# Shaping a nanobody against a DUF2835 domain-containing protein

The target is a DUF2835 domain-containing protein from a Halieaceae bacterium.

Target sequence: MAHSIFSISLTTRQILPFYEGSKHRIVVKTERGTTISLPWSVLQPYVTDSGLTGSFVITYDAAGKWKEMRKL

Starting nanobody, numbered sequentially along the chain: EVQLQASGGGLVQAGGSLRLSCAASGSIIYILKTAWYRQSPGKERELVAKSSNGREDYADSVKGRFTISNDAAKNTVDLQMNSLKPEDTAVYYCNARLYVEDPDRDYFRSVWGQGTQVTVSS

All structures and binding effects described here are computed predictions, not measurements.

## CDR1, CDR2 and the surface around target Tyr19

The first variant has isoleucine in place of Lys33 and serine in place of Thr34, a pair predicted to enhance affinity. Binder Ile33 lies against target Tyr19 as lysine did, plausibly offering the ring a better nonpolar partner. Position 34 has no steady contact either way, and binder Asn53 loses its hydrogen bond to the backbone of target Gly21. This variant becomes the baseline, the design on which further replacements are made.

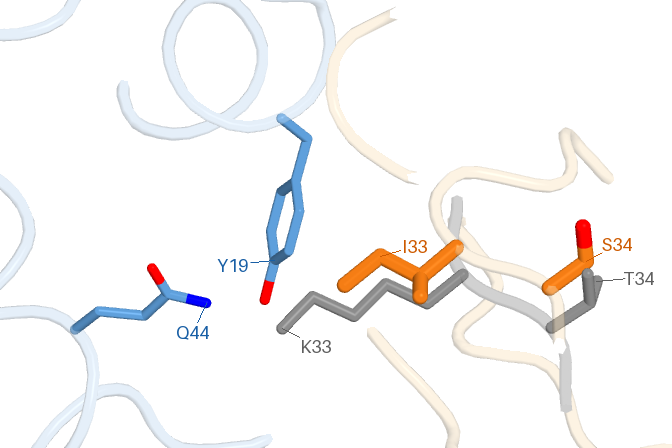
Isoleucine in place of Lys33 and serine in place of Thr34, with old side chains gray, new ones orange, and target Tyr19 and Gln44 blue. Only one of the repeated predictions is pictured each time, with dashes for its possible hydrogen bonds; the text counts only contacts that most of the models share.

For the variant with arginine in place of Tyr30 and glycine in place of Asn53, predicted affinity improves. Binder Arg30 forms a salt bridge with target Glu20, whereas the baseline's tyrosine had no steady contact. Binder Gly53 exchanges asparagine's glancing contacts for a backbone-to-backbone hydrogen bond with target Tyr19, perhaps because glycine allows a closer approach. Binder Tyr99 also gains a hydrogen bond to target Thr12. Both replacements are kept.

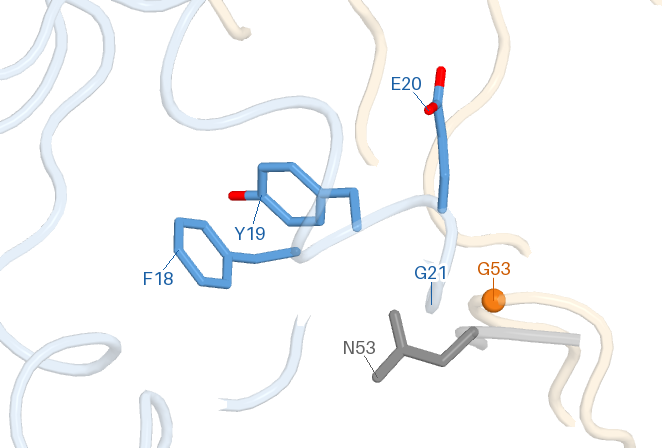
Glycine in place of Asn53, with target Phe18 through Gly21.

The predicted effect of histidine in place of Arg30, arginine in place of Gly53 and lysine in place of Arg97 is a reduction in binding. Binder Arg53 gives up the backbone bond to target Tyr19 but hydrogen-bonds to target His24 and the Phe18 backbone. These gains apparently cannot offset the losses, which include salt bridges from positions 30 and 97 to target Glu20 and Asp49. The baseline stands.

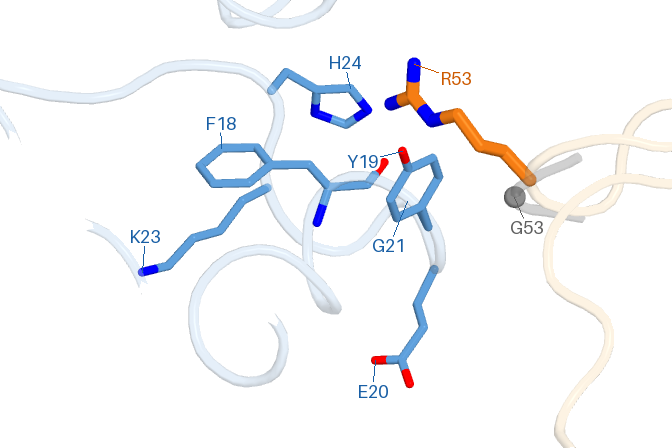
Arginine in place of Gly53, with target Phe18, Tyr19, Gly21 and His24.

## CDR3 beside target Thr12 and Arg13

With threonine in place of Ile28, glutamate in place of Ser52 and phenylalanine in place of Tyr99, modelled affinity moves upward. Lacking a hydroxyl, binder Phe99 loses the hydrogen bond to target Thr12 but rests against Arg13 as well as Thr12 and Leu16. Binder Glu101 and Asp106 gain salt bridges to target Arg13, though Asp106 loses its backbone bond to Thr12. Positions 28 and 52 make little or no contact, suggesting that the gain arises in CDR3. All three replacements carry forward.

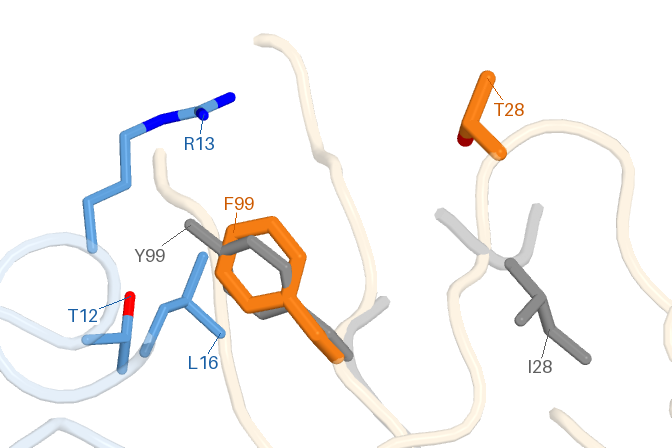
Phenylalanine in place of Tyr99 and threonine in place of Ile28, with target Thr12, Arg13 and Leu16.

A variant with isoleucine in place of Glu56, serine in place of Asp104 and asparagine in place of Asp106 is predicted to bind about as tightly as the baseline. Positions 56 and 104 have no steady contacts. Position 106 loses its salt bridge to target Arg13, which therefore seems dispensable. The variant is not adopted.

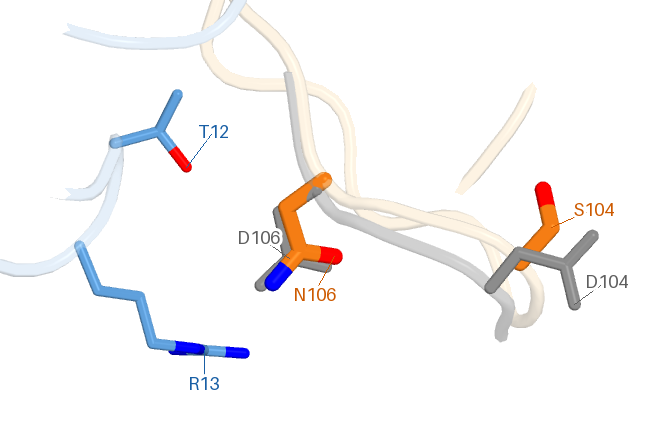
Asparagine in place of Asp106 and serine in place of Asp104, with target Thr12 and Arg13.

## The core between target Leu16, Tyr19 and Asp49

Threonine in place of Gly53 and glycine in place of Arg97 are together predicted to be strongly affinity-reducing. Binder Arg97 lay against target Tyr19, hydrogen-bonded to it and paired with target Asp49; glycine does none of this. Binder Thr53 touches Tyr19 but lacks the backbone bond. Loosening two holds on one target residue probably explains the drop, and neither replacement is kept.

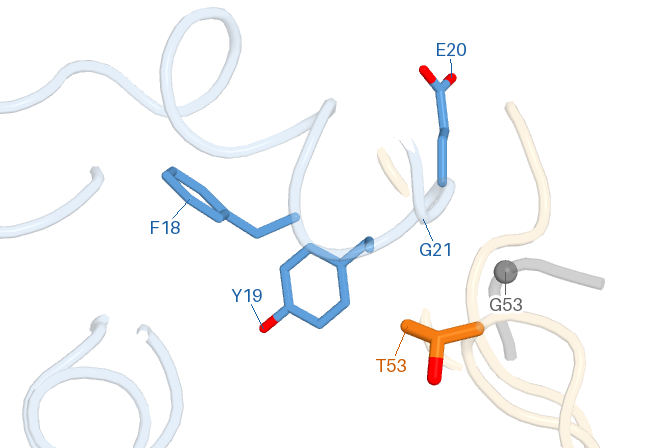
Threonine in place of Gly53, with target Phe18 through Gly21.

For the variant with tryptophan in place of Phe99 and leucine in place of Phe108, computed affinity declines sharply. Tryptophan preserves the contacts at position 99 and adds a hydrogen bond to target Thr12. Leucine keeps the backbone bond to target Asp49 but no longer reaches Ile15, Tyr19 or Val47, and binder Arg97 also loses hold of Tyr19. An underfilled hydrophobic site is a likely cause. The baseline is unchanged.

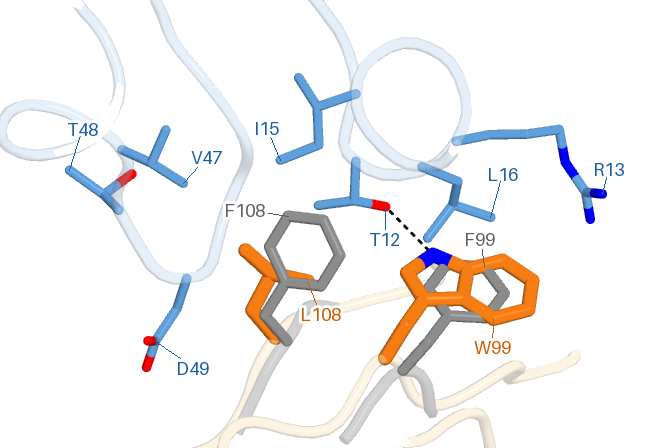
Leucine in place of Phe108 and tryptophan in place of Phe99, with target Thr12, Ile15, Leu16, Val47 and Asp49.

The modelled effect of tryptophan in place of Glu52, alanine in place of Gly53 and glutamate in place of Arg97 is a large reduction in binding. Tryptophan finds no steady partner, and alanine loses the backbone bond to target Tyr19. Binder Glu97 still touches that tyrosine but forms no hydrogen bond to it, and its negative charge cannot pair with target Asp49. The variant is dropped.

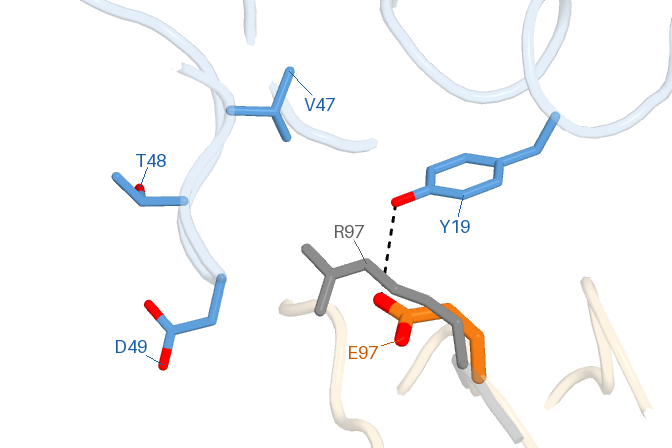
Glutamate in place of Arg97, with target Tyr19, Val47, Thr48 and Asp49.

With isoleucine in place of Leu32, lysine in place of Arg97 and tryptophan in place of Phe108, predicted affinity moves steeply downward. All three original residues touch target Tyr19, and each replacement preserves chemical class, so exact shape may matter here. The variant cannot be placed reliably on the target, leaving its contacts unknown, and it is set aside.

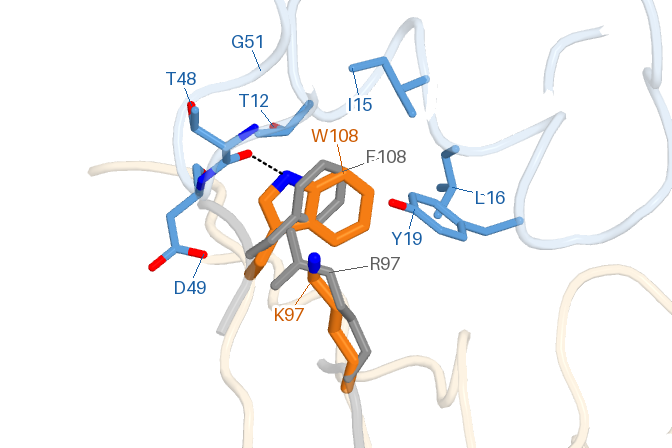
Tryptophan in place of Phe108 and lysine in place of Arg97, with target Ile15, Tyr19 and Asp49.

A variant with isoleucine in place of Leu32, tyrosine in place of Phe99 and proline in place of Phe108 is expected to bind far less tightly than the baseline. Its position on the target is uncertain. Proline, however, lacks both the aromatic ring and the backbone NH of binder Phe108, so it could disturb packing and the backbone bond to target Asp49. Nothing carries forward.

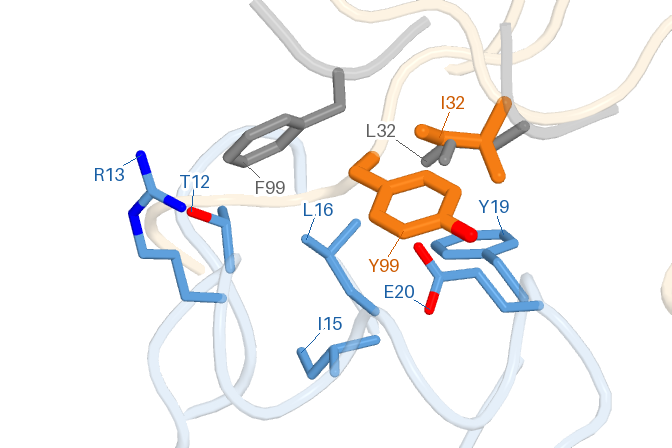
Tyrosine in place of Phe99 and isoleucine in place of Leu32, laid onto the baseline pose with target Thr12, Leu16 and Tyr19.

## The charged rim and its nonpolar neighbours

Serine in place of Asp102, asparagine in place of Asp106 and threonine in place of Ser110 are together predicted to be affinity-enhancing. Positions 102 and 110 have no steady contacts before or after, and position 106 again gives up its salt bridge to target Arg13. The contacts do not explain the gain. All three replacements join the baseline.

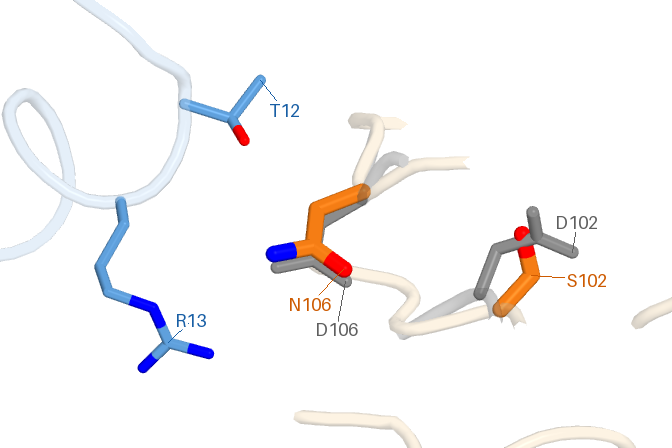
Asparagine in place of Asp106 and serine in place of Asp102, with target Thr12 and Arg13.

For the variant with tyrosine in place of Phe99, histidine in place of Phe108 and tyrosine in place of Arg109, predicted affinity falls greatly. No dependable arrangement of the complex emerges. Making two packing rings more polar and removing a positive partner of target Asp49 could both contribute. The baseline stays.

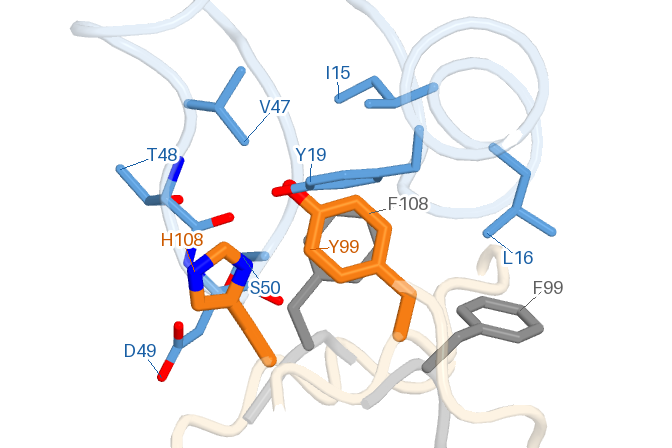
Histidine in place of Phe108 and tyrosine in place of Phe99, laid onto the baseline pose with target Ile15, Leu16, Tyr19 and Asp49.

The computed effect of threonine in place of Ile33 and asparagine in place of Glu101 is a large loss of binding. Binder Thr33 still meets target Tyr19, though with a smaller, more polar side chain, while Asn101 loses the salt bridge to target Arg13. Either change could be responsible. A new hydrogen bond from binder Arg97 to the backbone of target Thr48 does not compensate, and the pair is discarded.

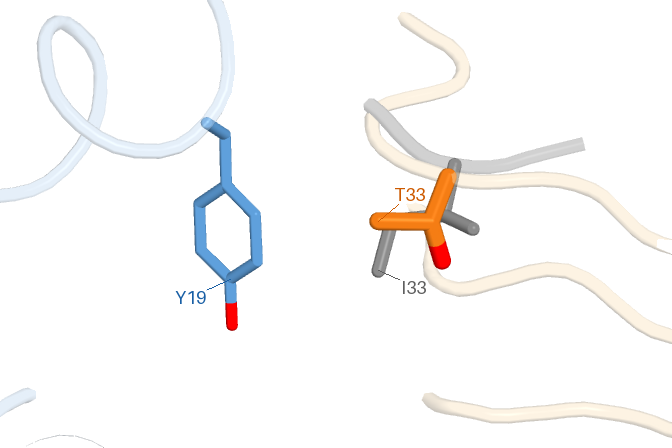
Threonine in place of Ile33, with target Tyr19.

With asparagine in place of Leu32, isoleucine in place of Phe108 and threonine in place of Arg109, expected affinity moves far downward. The modelled complex is too uncertain to read. The replacements remove a nonpolar partner of target Leu16, the ring beside Ile15 and Val47, and a charge facing Asp49, any of which may matter. None is retained.

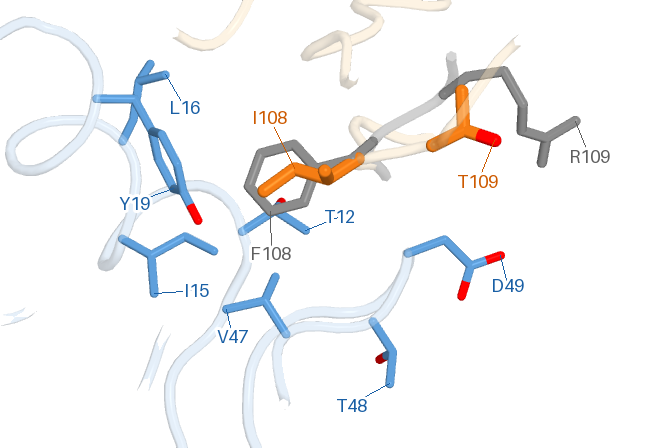
Isoleucine in place of Phe108 and threonine in place of Arg109, with target Ile15, Tyr19, Val47 and Asp49.

A variant with glutamine in place of Arg97, methionine in place of Phe99 and glutamine in place of Tyr107 is predicted to bind much less tightly than the baseline. Its contacts cannot be assigned with confidence. Binder Tyr107 only grazed the target, so the missing charge at 97 and ring at 99 are likelier causes. The baseline holds.

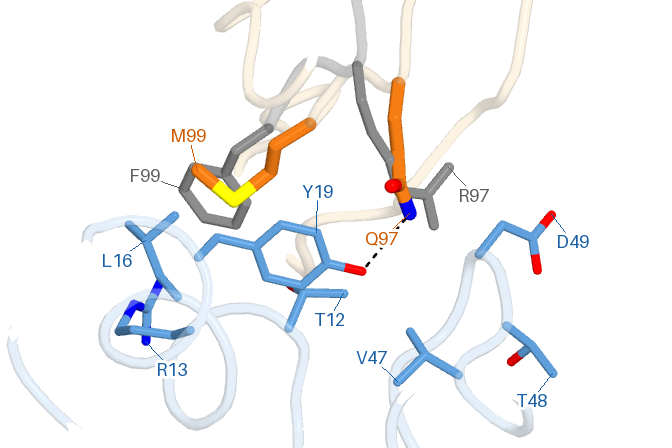
Glutamine in place of Arg97 and methionine in place of Phe99, with target Leu16, Tyr19 and Asp49.

Alanine in place of Tyr107 and aspartate in place of Arg109 are computed to be strongly affinity-reducing. Position 107 brushes target Thr12 and Asp49 with either side chain. At position 109, a salt bridge to target Asp49 gives way to two neighbouring negative charges, making repulsion the natural inference. Both replacements are left behind.

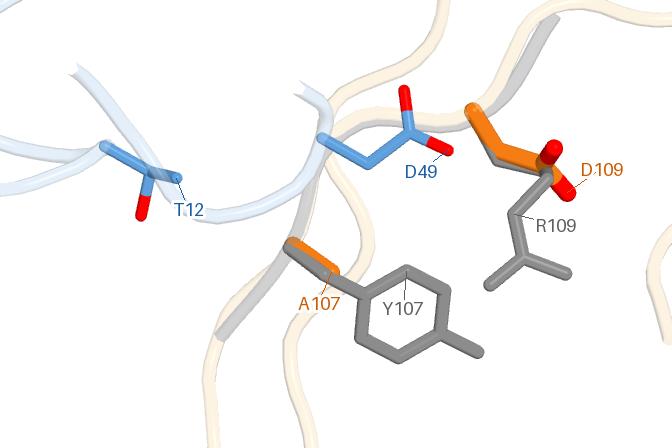
Alanine in place of Tyr107 and aspartate in place of Arg109, with target Thr12 and Asp49.

## The helix face around target Leu16

For the variant with leucine in place of Phe99 and serine in place of Arg105, modelled affinity declines steeply. Binder Arg105 had no steady contact, whereas Phe99 covered target Thr12, Arg13 and Leu16. Loss of the ring is thus the likelier cause, though there is no trustworthy structure to check. The variant is not kept.

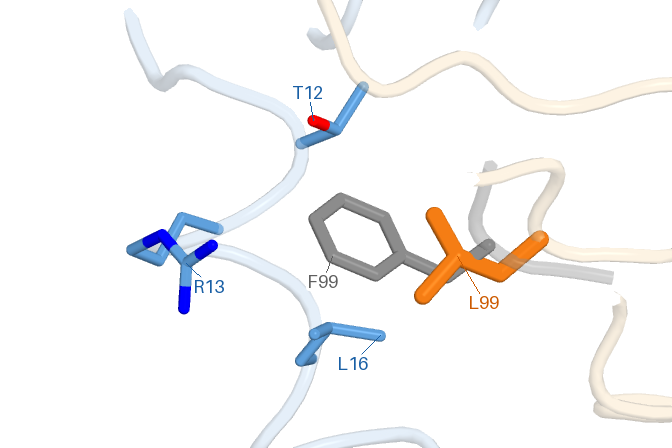
Leucine in place of Phe99, with target Thr12, Arg13 and Leu16.

The predicted effect of methionine in place of Phe99 and serine in place of Asn106 is a large reduction in binding. Methionine touches the same three target residues as phenylalanine, and serine adds hydrogen bonds to target Thr12 and Arg13. Target Leu16 loses contact with binder Leu32 and meets Arg30 instead. A flexible chain may support this patch less well than a flat ring, but the contacts give no clear explanation. The baseline remains.

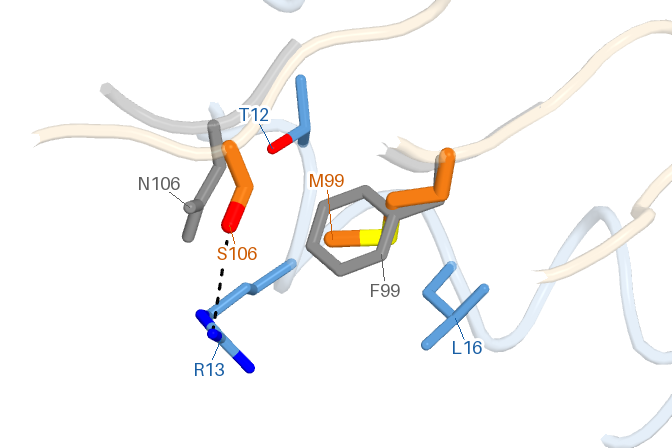
Methionine in place of Phe99 and serine in place of Asn106, with target Thr12, Arg13 and Leu16.

With tyrosine in place of both Arg30 and Leu32, and histidine in place of Tyr107, computed affinity moves sharply downward. The placement of this variant is unreliable. Tyrosine at 30 removes a like charge near target Arg13 but cannot form the salt bridge to Glu20, and at 32 it may crowd target Leu16 and Tyr19. These replacements are not adopted.

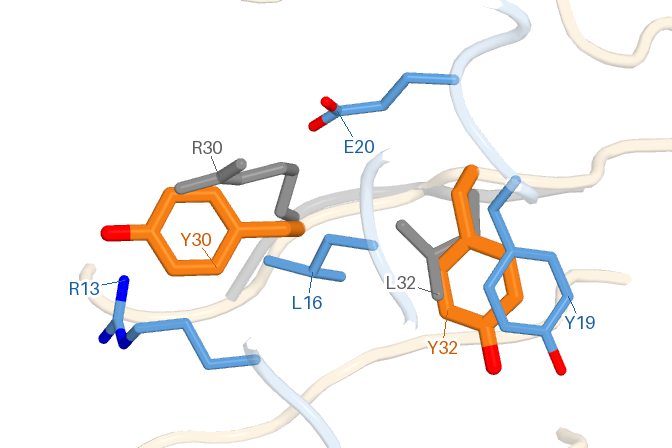
Tyrosine in place of Arg30 and Leu32, laid onto the baseline pose with target Arg13, Leu16, Tyr19 and Glu20.

## What the target wants from a binder

The best design overall carries Thr28, Arg30, Ile33, Ser34, Glu52, Gly53, Phe99, Ser102, Asn106 and Thr110. It is predicted to bind far better than the starting nanobody, with moderate confidence in the modelled interface.

Final sequence: EVQLQASGGGLVQAGGSLRLSCAASGSTIRILISAWYRQSPGKERELVAKSEGGREDYADSVKGRFTISNDAAKNTVDLQMNSLKPEDTAVYYCNARLFVESPDRNYFRTVWGQGTQVTVSS

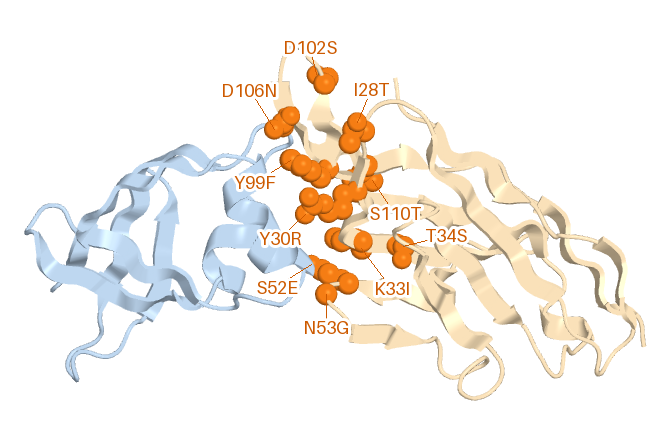
The final complex, with the target pale blue, the binder pale orange and side chains that differ from the start as orange spheres.

The predictions favor a closely fitted nonpolar core. Binder Leu32 and Ile33 meet target Tyr19, binder Leu32 and Phe99 cover target Leu16, and binder Phe108 spans target Thr12, Ile15, Tyr19, Val47 and Asp49. Backbone hydrogen bonds link binder Gly53 to target Tyr19 and binder Phe108 to target Asp49.

Around this core, they favor complementary charges: arginines at 97 and 109 for target Asp49, arginine at 30 for target Glu20, and glutamate at 101 for target Arg13. Binder Arg97 also holds target Tyr19, while an acid at 106 appears unnecessary.

The predictions disfavor replacing Arg97 or either phenylalanine, even conservatively, adding a side chain at 53, putting polar residues at 32 or 33, and setting an acid beside target Asp49. Because every variant combines replacements, these single-position preferences remain inferences, best supported where several variants agree.